The starting design is a 94-residue helical minibinder directed at a DUF6966 domain-containing protein from Betaproteobacteria.

Target sequence: MMKTQETQATLTRMAELLRIGEINDWAIALESLGKEMAVDPNRASAKILAMYGGMGSLNDLILYRAGQPLTKENAELDALRAKLHALCHG

Starting binder sequence: GVTLKELEEFEEIIEKAKKNPFENAKELAEKAEKFIKLVEKDPSLKELAEQLMFTYNSLIEFIEKKSTNIELLTGLIYRFQYLRLKVKEEVEKQ

Co-folded model of the target and the binder:
């Protein structure tokens, strides 16, 4: 219960950051997984974990604007990415 | 530890790669490997070294597969820029 709600909140905040960085396809994917967490949390968690690792994965995402990385936003995304992995760990 | 000179040298190749990504991808990988080896020596930078290594491995895969995906390459370059800034911040706290 608490883990599902915390995972949903984490996905929501990550999607907000991704939209700030105009990575809208990933933001939509994370928002969809947040909705799936409410219905089938184990399946949603497995799908989330599948997005980690490899070239072009969640770990390669970077938020930037006008040719410069968004330092504060990327630091928050880093923390949320680690938290999301820990929440879905299994 | 990581010195200001090494931070500046890595910045130079990052800026060249931002300007001409495909032309500089291999040199970026070479300089990133050198930079990572220095960052790894400092236990306080362990998490940043791991993030640098992940980005490096993605760049190596990009080069090995002869990828033409400019959006992905550009992202990897900006990740190196961001991570270099984080290393600089940590070094300057010390």
């Amino acid at each position: 219960m608490m883990k599902t709600q915390e995972t949903q909140a984490t996905l929501t905040r990550m999607a907000e950051l991704l939209r700030i960085g105009e990575i809208n396809d990933w933001a939509i994917a994370l928002e969809s997984l947040g909705k799936e967490m409410a219905v089938d949390p184990n399946r949603a968690s497995a799908k989330i974990l599948a997005m980690y690792g490899g070239m072009g994965s969640l770990n390669d995402l970077i938020l930037y604007r006008a040719g410069q990385p968004l330092t504060k936003e990327n630091a928050e995304l880093d923390a949320l990415r680690a938290k999301l992995h820990a929440l879905c760990h299994g | 530890g990581v010195t200001l000179k090494e931070l500046e040298e890595f910045e130079e190749i990052i800026e060249k790669a931002k300007k001409n990504p495909f032309e500089n991808a291999k040199e970026l990988a070479e300089k990133a490997e050198k930079f990572i080896k220095l960052v790894e020596k400092d236990p306080s930078l362990k998490e940043l070294a791991e993030q640098l290594m992940f980005t490096y491995n993605s760049l190596i895969e990009f080069i090995e597969k002869k990828s033409t995906n400019i959006e992905l390459l550009t992202g990897l370059i900006y990740r190196f820029q961001y991570l270099r800034l984080k290393v600089k911040e940590e070094v300057e706290k010390q």

All structures and binding effects described here are computed, and none has been measured.

The binder meets the target mainly through helices 3 and 4. Binder residues Ser58, Glu61, Phe62 and Leu72 gather around Met55 in a target loop, while Ser58 and Leu76 contact target Asp60. On helix 4, Tyr78, Arg79 and Tyr82 all lie against target Ile62, and Tyr82 extends to Asp78 in a target helix. Binder Lys18 and Gln81 meet the target loop running from Gly67 to Pro69, and binder Phe54 rests on target Gly53 and Asn59. Each round edits the best design so far, called the parent sequence.

## Round 1: R79Y

R79Y greatly reduces predicted binding. In the parent sequence, Arg79 lies against target Asp60 and Ile62 and hydrogen-bonds to the backbone of Leu61. The variant cannot be placed reliably, but a rigid, neutral ring is plausibly a poor substitute for a flexible, charged donor.

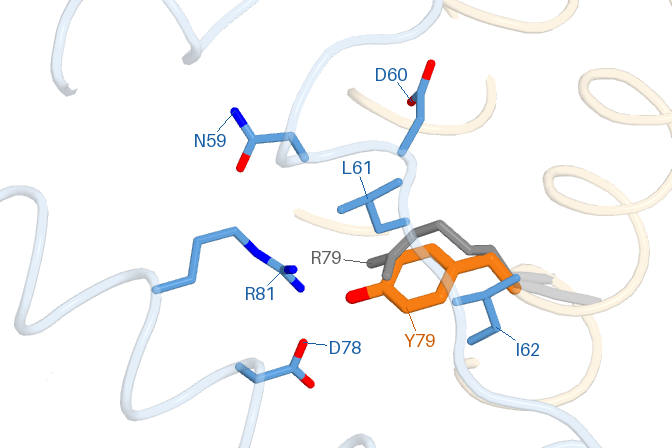
R79Y laid onto the parent pose near target Asp60, Leu61 and Ile62, with the old side chain gray, the new one orange and target residues blue. Throughout, dashed lines are the polar contacts of just the one model drawn; the text follows the consensus of the predictions, so the two can differ.

## Round 2: K18S+F62L

K18S+F62L comes out far behind in the prediction, with no dependable binding geometry. Serine is probably too short to keep the hydrogen bond from Lys18, on helix 1, to the backbone of target Gly67. Leucine offers target Met55 less surface than Phe62 does, so either edit could be responsible.

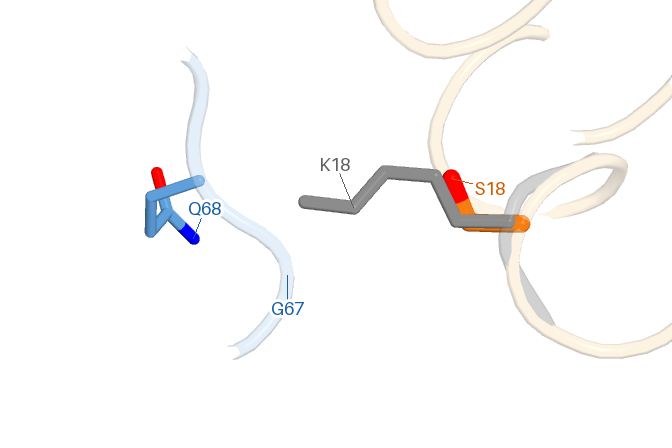
K18S beside target Gly67 and Gln68.

## Round 3: E61R+L72M

With E61R+L72M, the binder is predicted to bind much more weakly. Both original residues touch target Met55. One edit reverses a charge and the other makes a branched side chain linear and more flexible. Either might disturb this patch, but the modelled complex is too uncertain to tell.

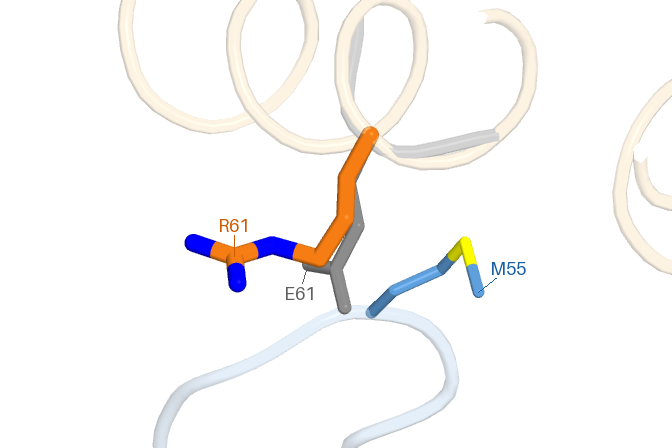
E61R laid onto the parent pose beside target Met55.

## Round 4: F62M+L76A

F62M+L76A is expected to hurt badly and yields no trustworthy placement. The pair removes an aromatic ring from beside target Met55 and most of a side chain from beside target Asp60. Lost packing is a reasonable explanation, though the two effects cannot be separated.

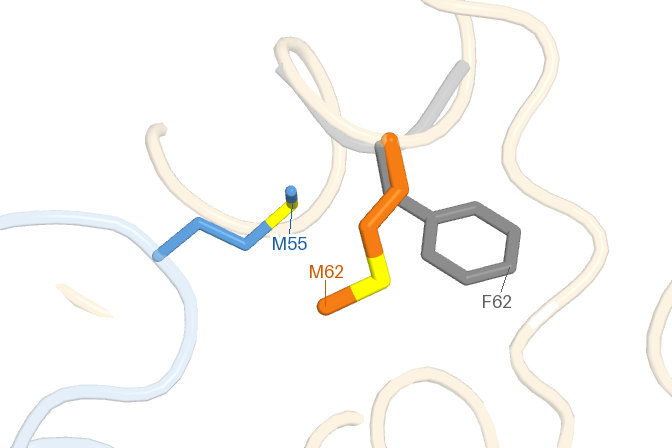
F62M laid onto the parent pose beside target Met55.

## Round 5: G75N+K86R

G75N+K86R improves predicted binding, and both helix 4 edits enter the parent sequence. Asn75 settles against target Ile62, which glycine only grazes. Arg86 lightly touches target Thr71, Ala75 and Asp78, where lysine brushes only Ala75. Elsewhere, binder Arg79 gains a salt bridge to target Asp78 and binder Leu72 reaches Asp60, while binder Phe54 eases off Asn59. Fuller packing and better charge pairing may both contribute, and neither edit can be credited alone.

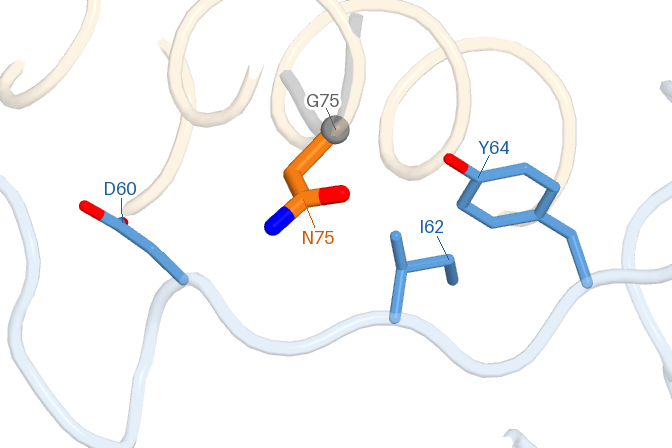
G75N with target Asp60, Ile62 and Tyr64.

## Round 6: R79L+L85F

R79L+L85F falls far behind in the prediction, without a reliable pose. Leucine can supply neither the hydrogen bond to target Leu61 nor the salt bridge to target Asp78. Binder Leu85 only skims target Pro69 and Thr71, although a bulkier ring there may carry its own cost.

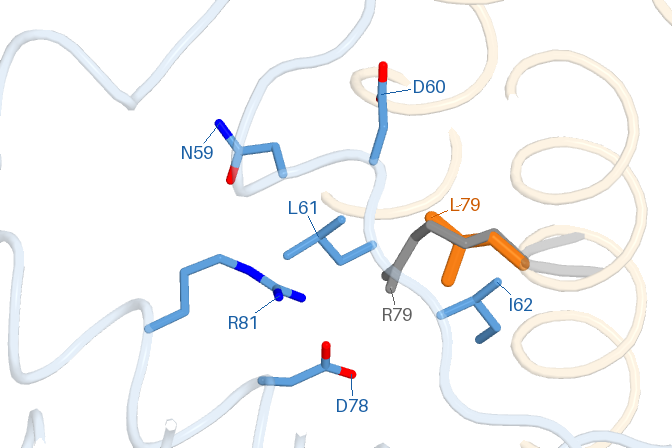
R79L laid onto the parent pose near target Asp60, Leu61, Ile62 and Asp78.

## Round 7: L76R+Y82Q

After L76R+Y82Q, predicted binding is sharply reduced and the binder has no settled position. Tyr82 normally spans target Ile62, Pro69, Thr71 and Asn74 and hydrogen-bonds to Asp78, a surface glutamine is unlikely to cover. Replacing the leucine beside target Asp60 may also matter.

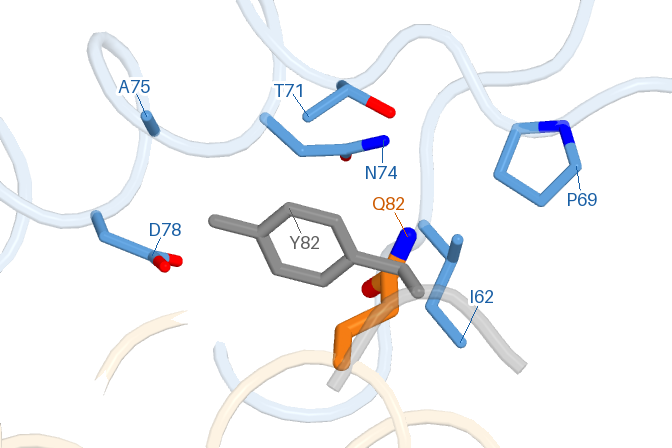
Y82Q among target Ile62, Pro69, Asn74 and Asp78.

## Round 8: S58D+Y78H

S58D+Y78H is predicted to bind far more weakly, and no credible complex emerges. The first edit puts a negative charge where serine hydrogen-bonds to target Asp60, which could cause repulsion. The second offers a smaller, more polar ring to target Ile62, Tyr64 and Gly67.

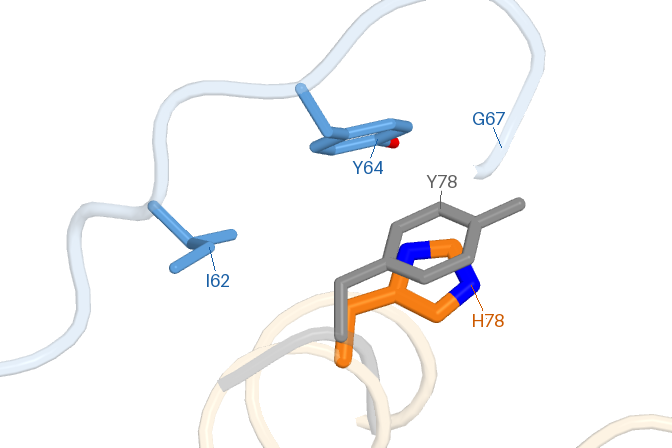
Y78H with target Ile62, Tyr64 and Gly67.

## Round 9: R79Q

R79Q is expected to hurt severely, again leaving the pose uncertain. Glutamine can donate hydrogen bonds, but it is shorter than arginine and cannot form a salt bridge with target Asp78. Together with the tyrosine and leucine variants, this suggests that the position needs both reach and positive charge.

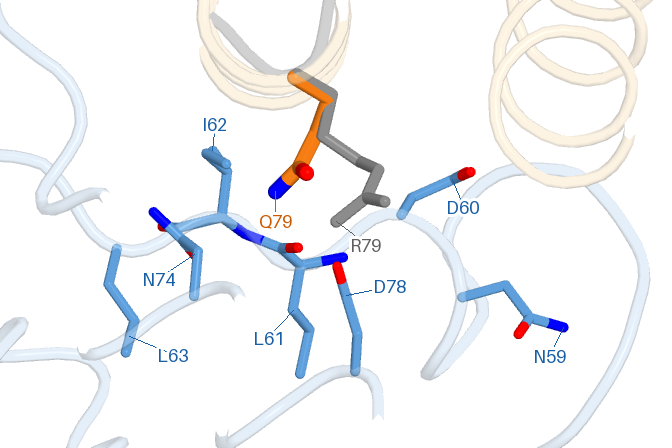
R79Q laid onto the parent pose near target Asp60, Leu61, Ile62 and Asp78.

## Round 10: T74I

T74I leaves predicted binding essentially unchanged and is not kept. Threonine and isoleucine each make only glancing contact with target Tyr64, so this helix 4 position seems too peripheral for extra hydrophobicity to count.

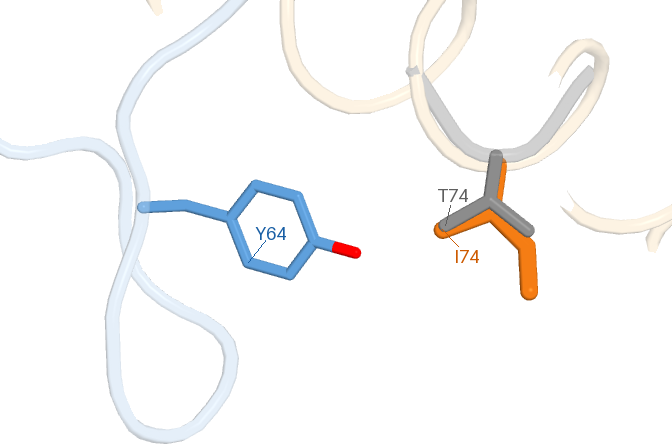
T74I beside target Tyr64.

## Round 11: Y82R

Y82R produces a large drop in predicted binding. The variant has no reliable placement to inspect. A flexible, charged side chain presumably cannot reproduce the fit of the ring against target Ile62 and Pro69, even with the acidic Asp78 nearby.

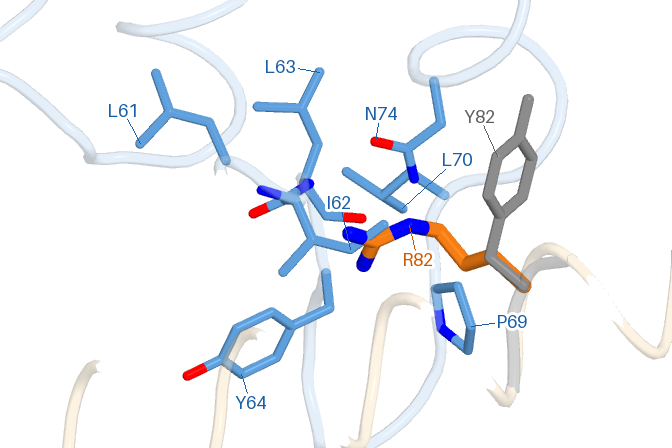
Y82R laid onto the parent pose near target Ile62, Tyr64, Pro69 and Asn74.

## Round 12: Q81M

Q81M comes out about level in the prediction, so the parent sequence keeps Gln81. Methionine preserves the packing against target Pro69 but gives up the hydrogen bond to Gln68. The bond from binder Lys18 to target Gly67 also disappears, suggesting that these polar contacts contribute little or are readily offset.

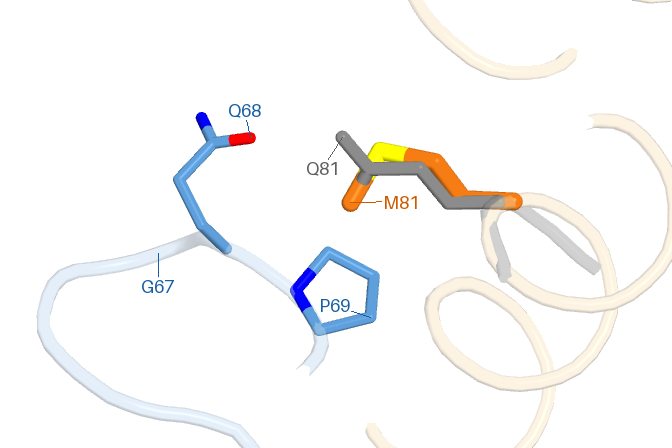
Q81M with target Gly67, Gln68 and Pro69.

## Round 13: Q51L

Q51L is predicted to bind more tightly and is carried forward. At this helix 3 position, both glutamine and leucine lie against target Asp78, and elsewhere binder Ser67 gains contact with target Met55. Leucine may fit more snugly or steady the helix, but the contacts do not establish the cause.

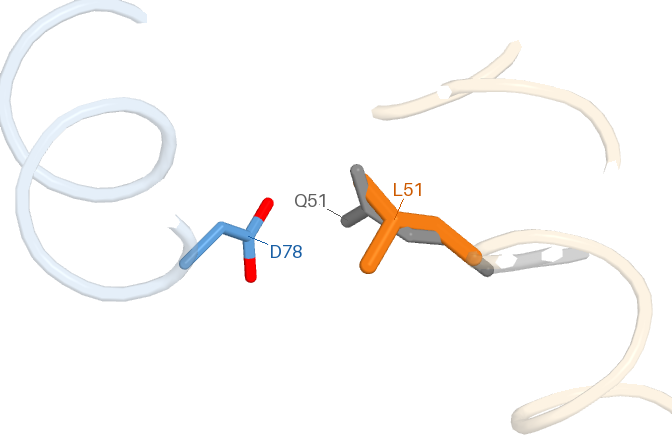
Q51L beside target Asp78.

## Round 14: L51F+Y82F

L51F+Y82F reduces predicted binding. Phe51 still touches target Asp78, and Phe82 retains much of the tyrosine's packing. Without the hydroxyl, however, hydrogen bonds to target Asp78 and the backbone of Asn74 and Ala75 are lost. Binder Arg79 also loses its bond to target Leu61. The missing hydroxyl is a likely contributor, though added bulk at position 51 cannot be excluded.

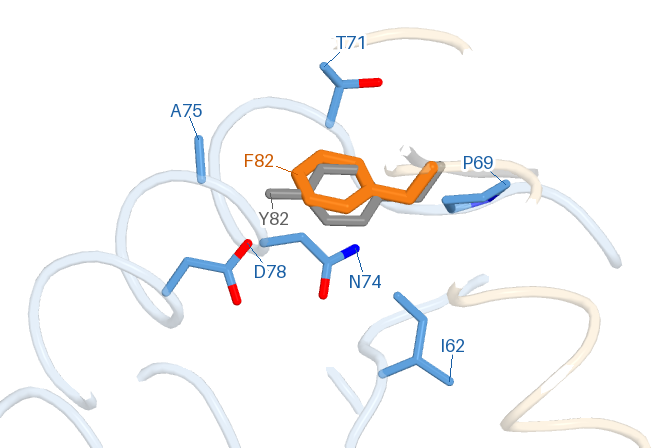
Y82F among target Ile62, Pro69, Asn74, Ala75 and Asp78.

## Round 15: L76R

L76R on its own comes out far behind in the prediction. Arginine forms a salt bridge with target Asp60 and touches Met55, as binder Lys65 now does too. Meanwhile, binder Glu61 loses its hydrogen bond to the Met55 backbone, and binder Leu72 loses contact with target Gly56 and Asp60. Accommodating the longer side chain appears to cost more than the charge pair returns.

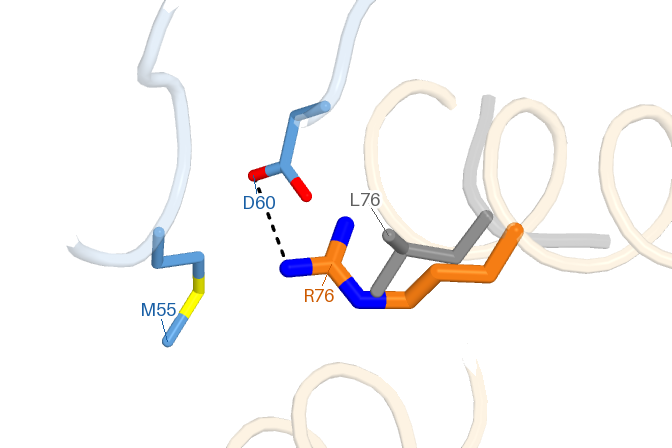
L76R with target Met55 and Asp60.

## Round 16: F54S

F54S comes out ahead in the prediction and joins the parent sequence. By this stage Phe54, on helix 3, only brushes target Asn59, and serine does the same. The contact between binder Ser67 and target Met55 is lost and none is gained, so the contacts leave the improvement unexplained.

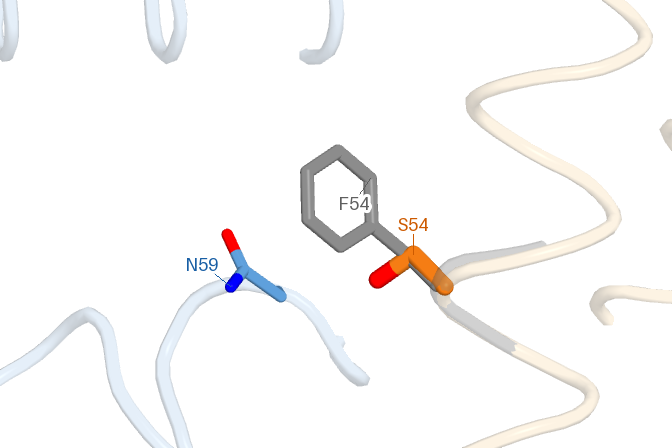
F54S beside target Asn59.

## Round 17: R86W

With R86W, predicted binding is greatly reduced. In the current parent sequence, Arg86 forms a salt bridge with target Asp78, whereas tryptophan scarcely reaches that residue. A large neutral ring apparently cannot make up for the lost charge pair.

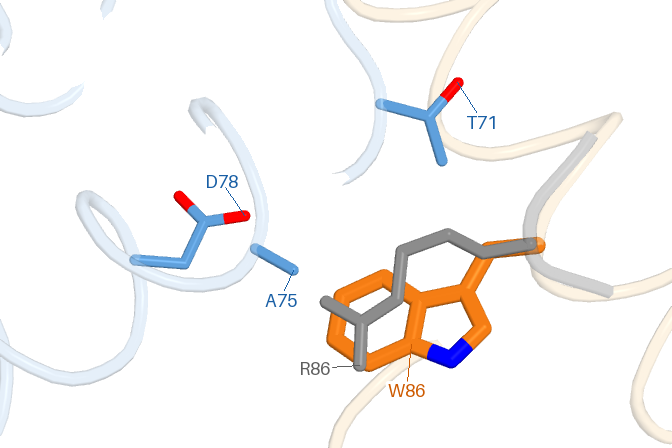
R86W with target Thr71, Ala75 and Asp78.

## Round 18: L51A+E61M

L51A+E61M is expected to hurt considerably. Ala51 has no lasting contact with the target, whereas leucine rests on Asp78. Met61 stays against target Met55 but lacks the hydrogen bond to its backbone. Binder Arg79 also loses its salt bridge, so losses on both sides of the site may contribute.

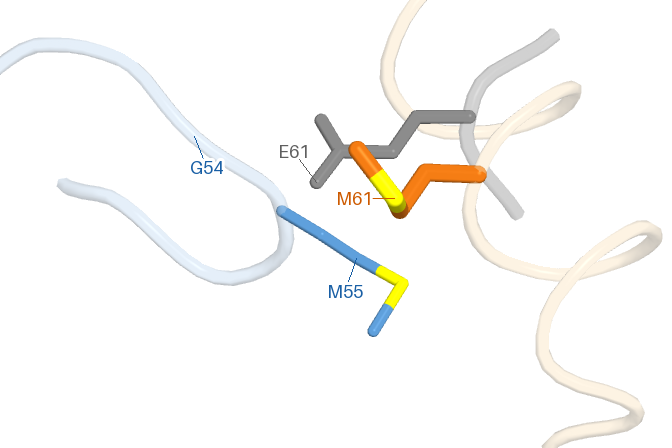
E61M with target Gly54 and Met55.

## Round 19: R86E

R86E is predicted to bind much more weakly. The salt bridge to target Asp78 disappears, and glutamate merely grazes target Thr71. Nearby, binder Tyr82 loses its packing against Asp78 and its hydrogen bond to the Asn74 backbone. Like the tryptophan result, this points to a preference for positive charge here.

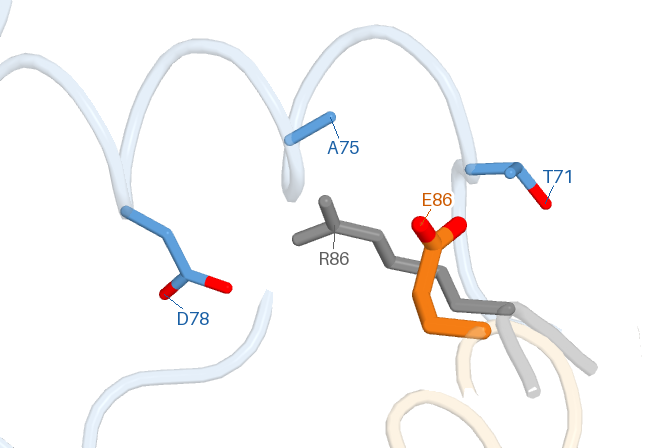
R86E with target Thr71, Ala75 and Asp78.

## Final design

The best design carries Q51L+F54S+G75N+K86R. It comes out far ahead of the starting design in the prediction, and its interface is modelled with confidence.

Final binder sequence: GVTLKELEEFEEIIEKAKKNPFENAKELAEKAEKFIKLVEKDPSLKELAELLMSTYNSLIEFIEKKSTNIELLTNLIYRFQYLRLRVKEEVEKQ

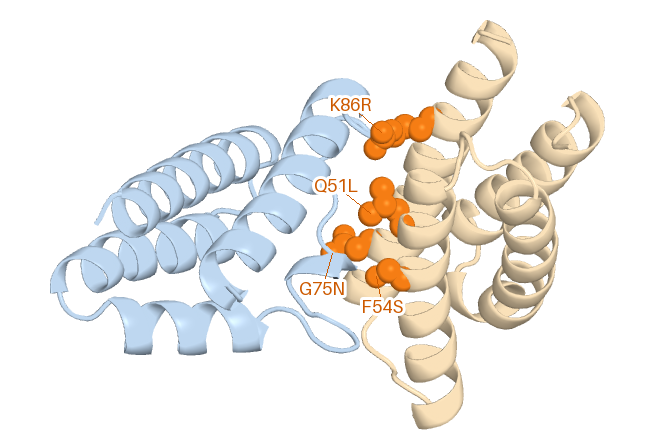
The final complex, with the target pale blue, the binder pale orange and side chains that differ from the start as orange spheres.

## What the target wants from a binder

The predictions favor an interface anchored by Arg79 and Tyr82 on binder helix 4. Position 79 calls for a long, positive side chain that reaches both the backbone of target Leu61 and the carboxylate of Asp78. Position 82 calls for an aromatic ring against target Ile62 and Pro69, probably with a hydroxyl for hydrogen bonding. Target Asp78 is further served by arginine at binder position 86 and leucine at 51.

Around target Met55 and Asp60, the predictions favor leucine over arginine at binder position 76. They also support keeping binder Phe62 and Leu72 for packing, Ser58 and Glu61 for hydrogen bonding, and Asn75 and Tyr78 against target Ile62, although that evidence comes only from paired edits. Serine is preferred to phenylalanine at binder position 54, while positions 74 and 81 accept the hydrophobic replacements tried without gain.

The changes to avoid, according to the predictions, are removing the positive charge at 79 or 86, giving up the ring at 82, and adding a salt bridge at the expense of the contacts around the target's Met55 loop.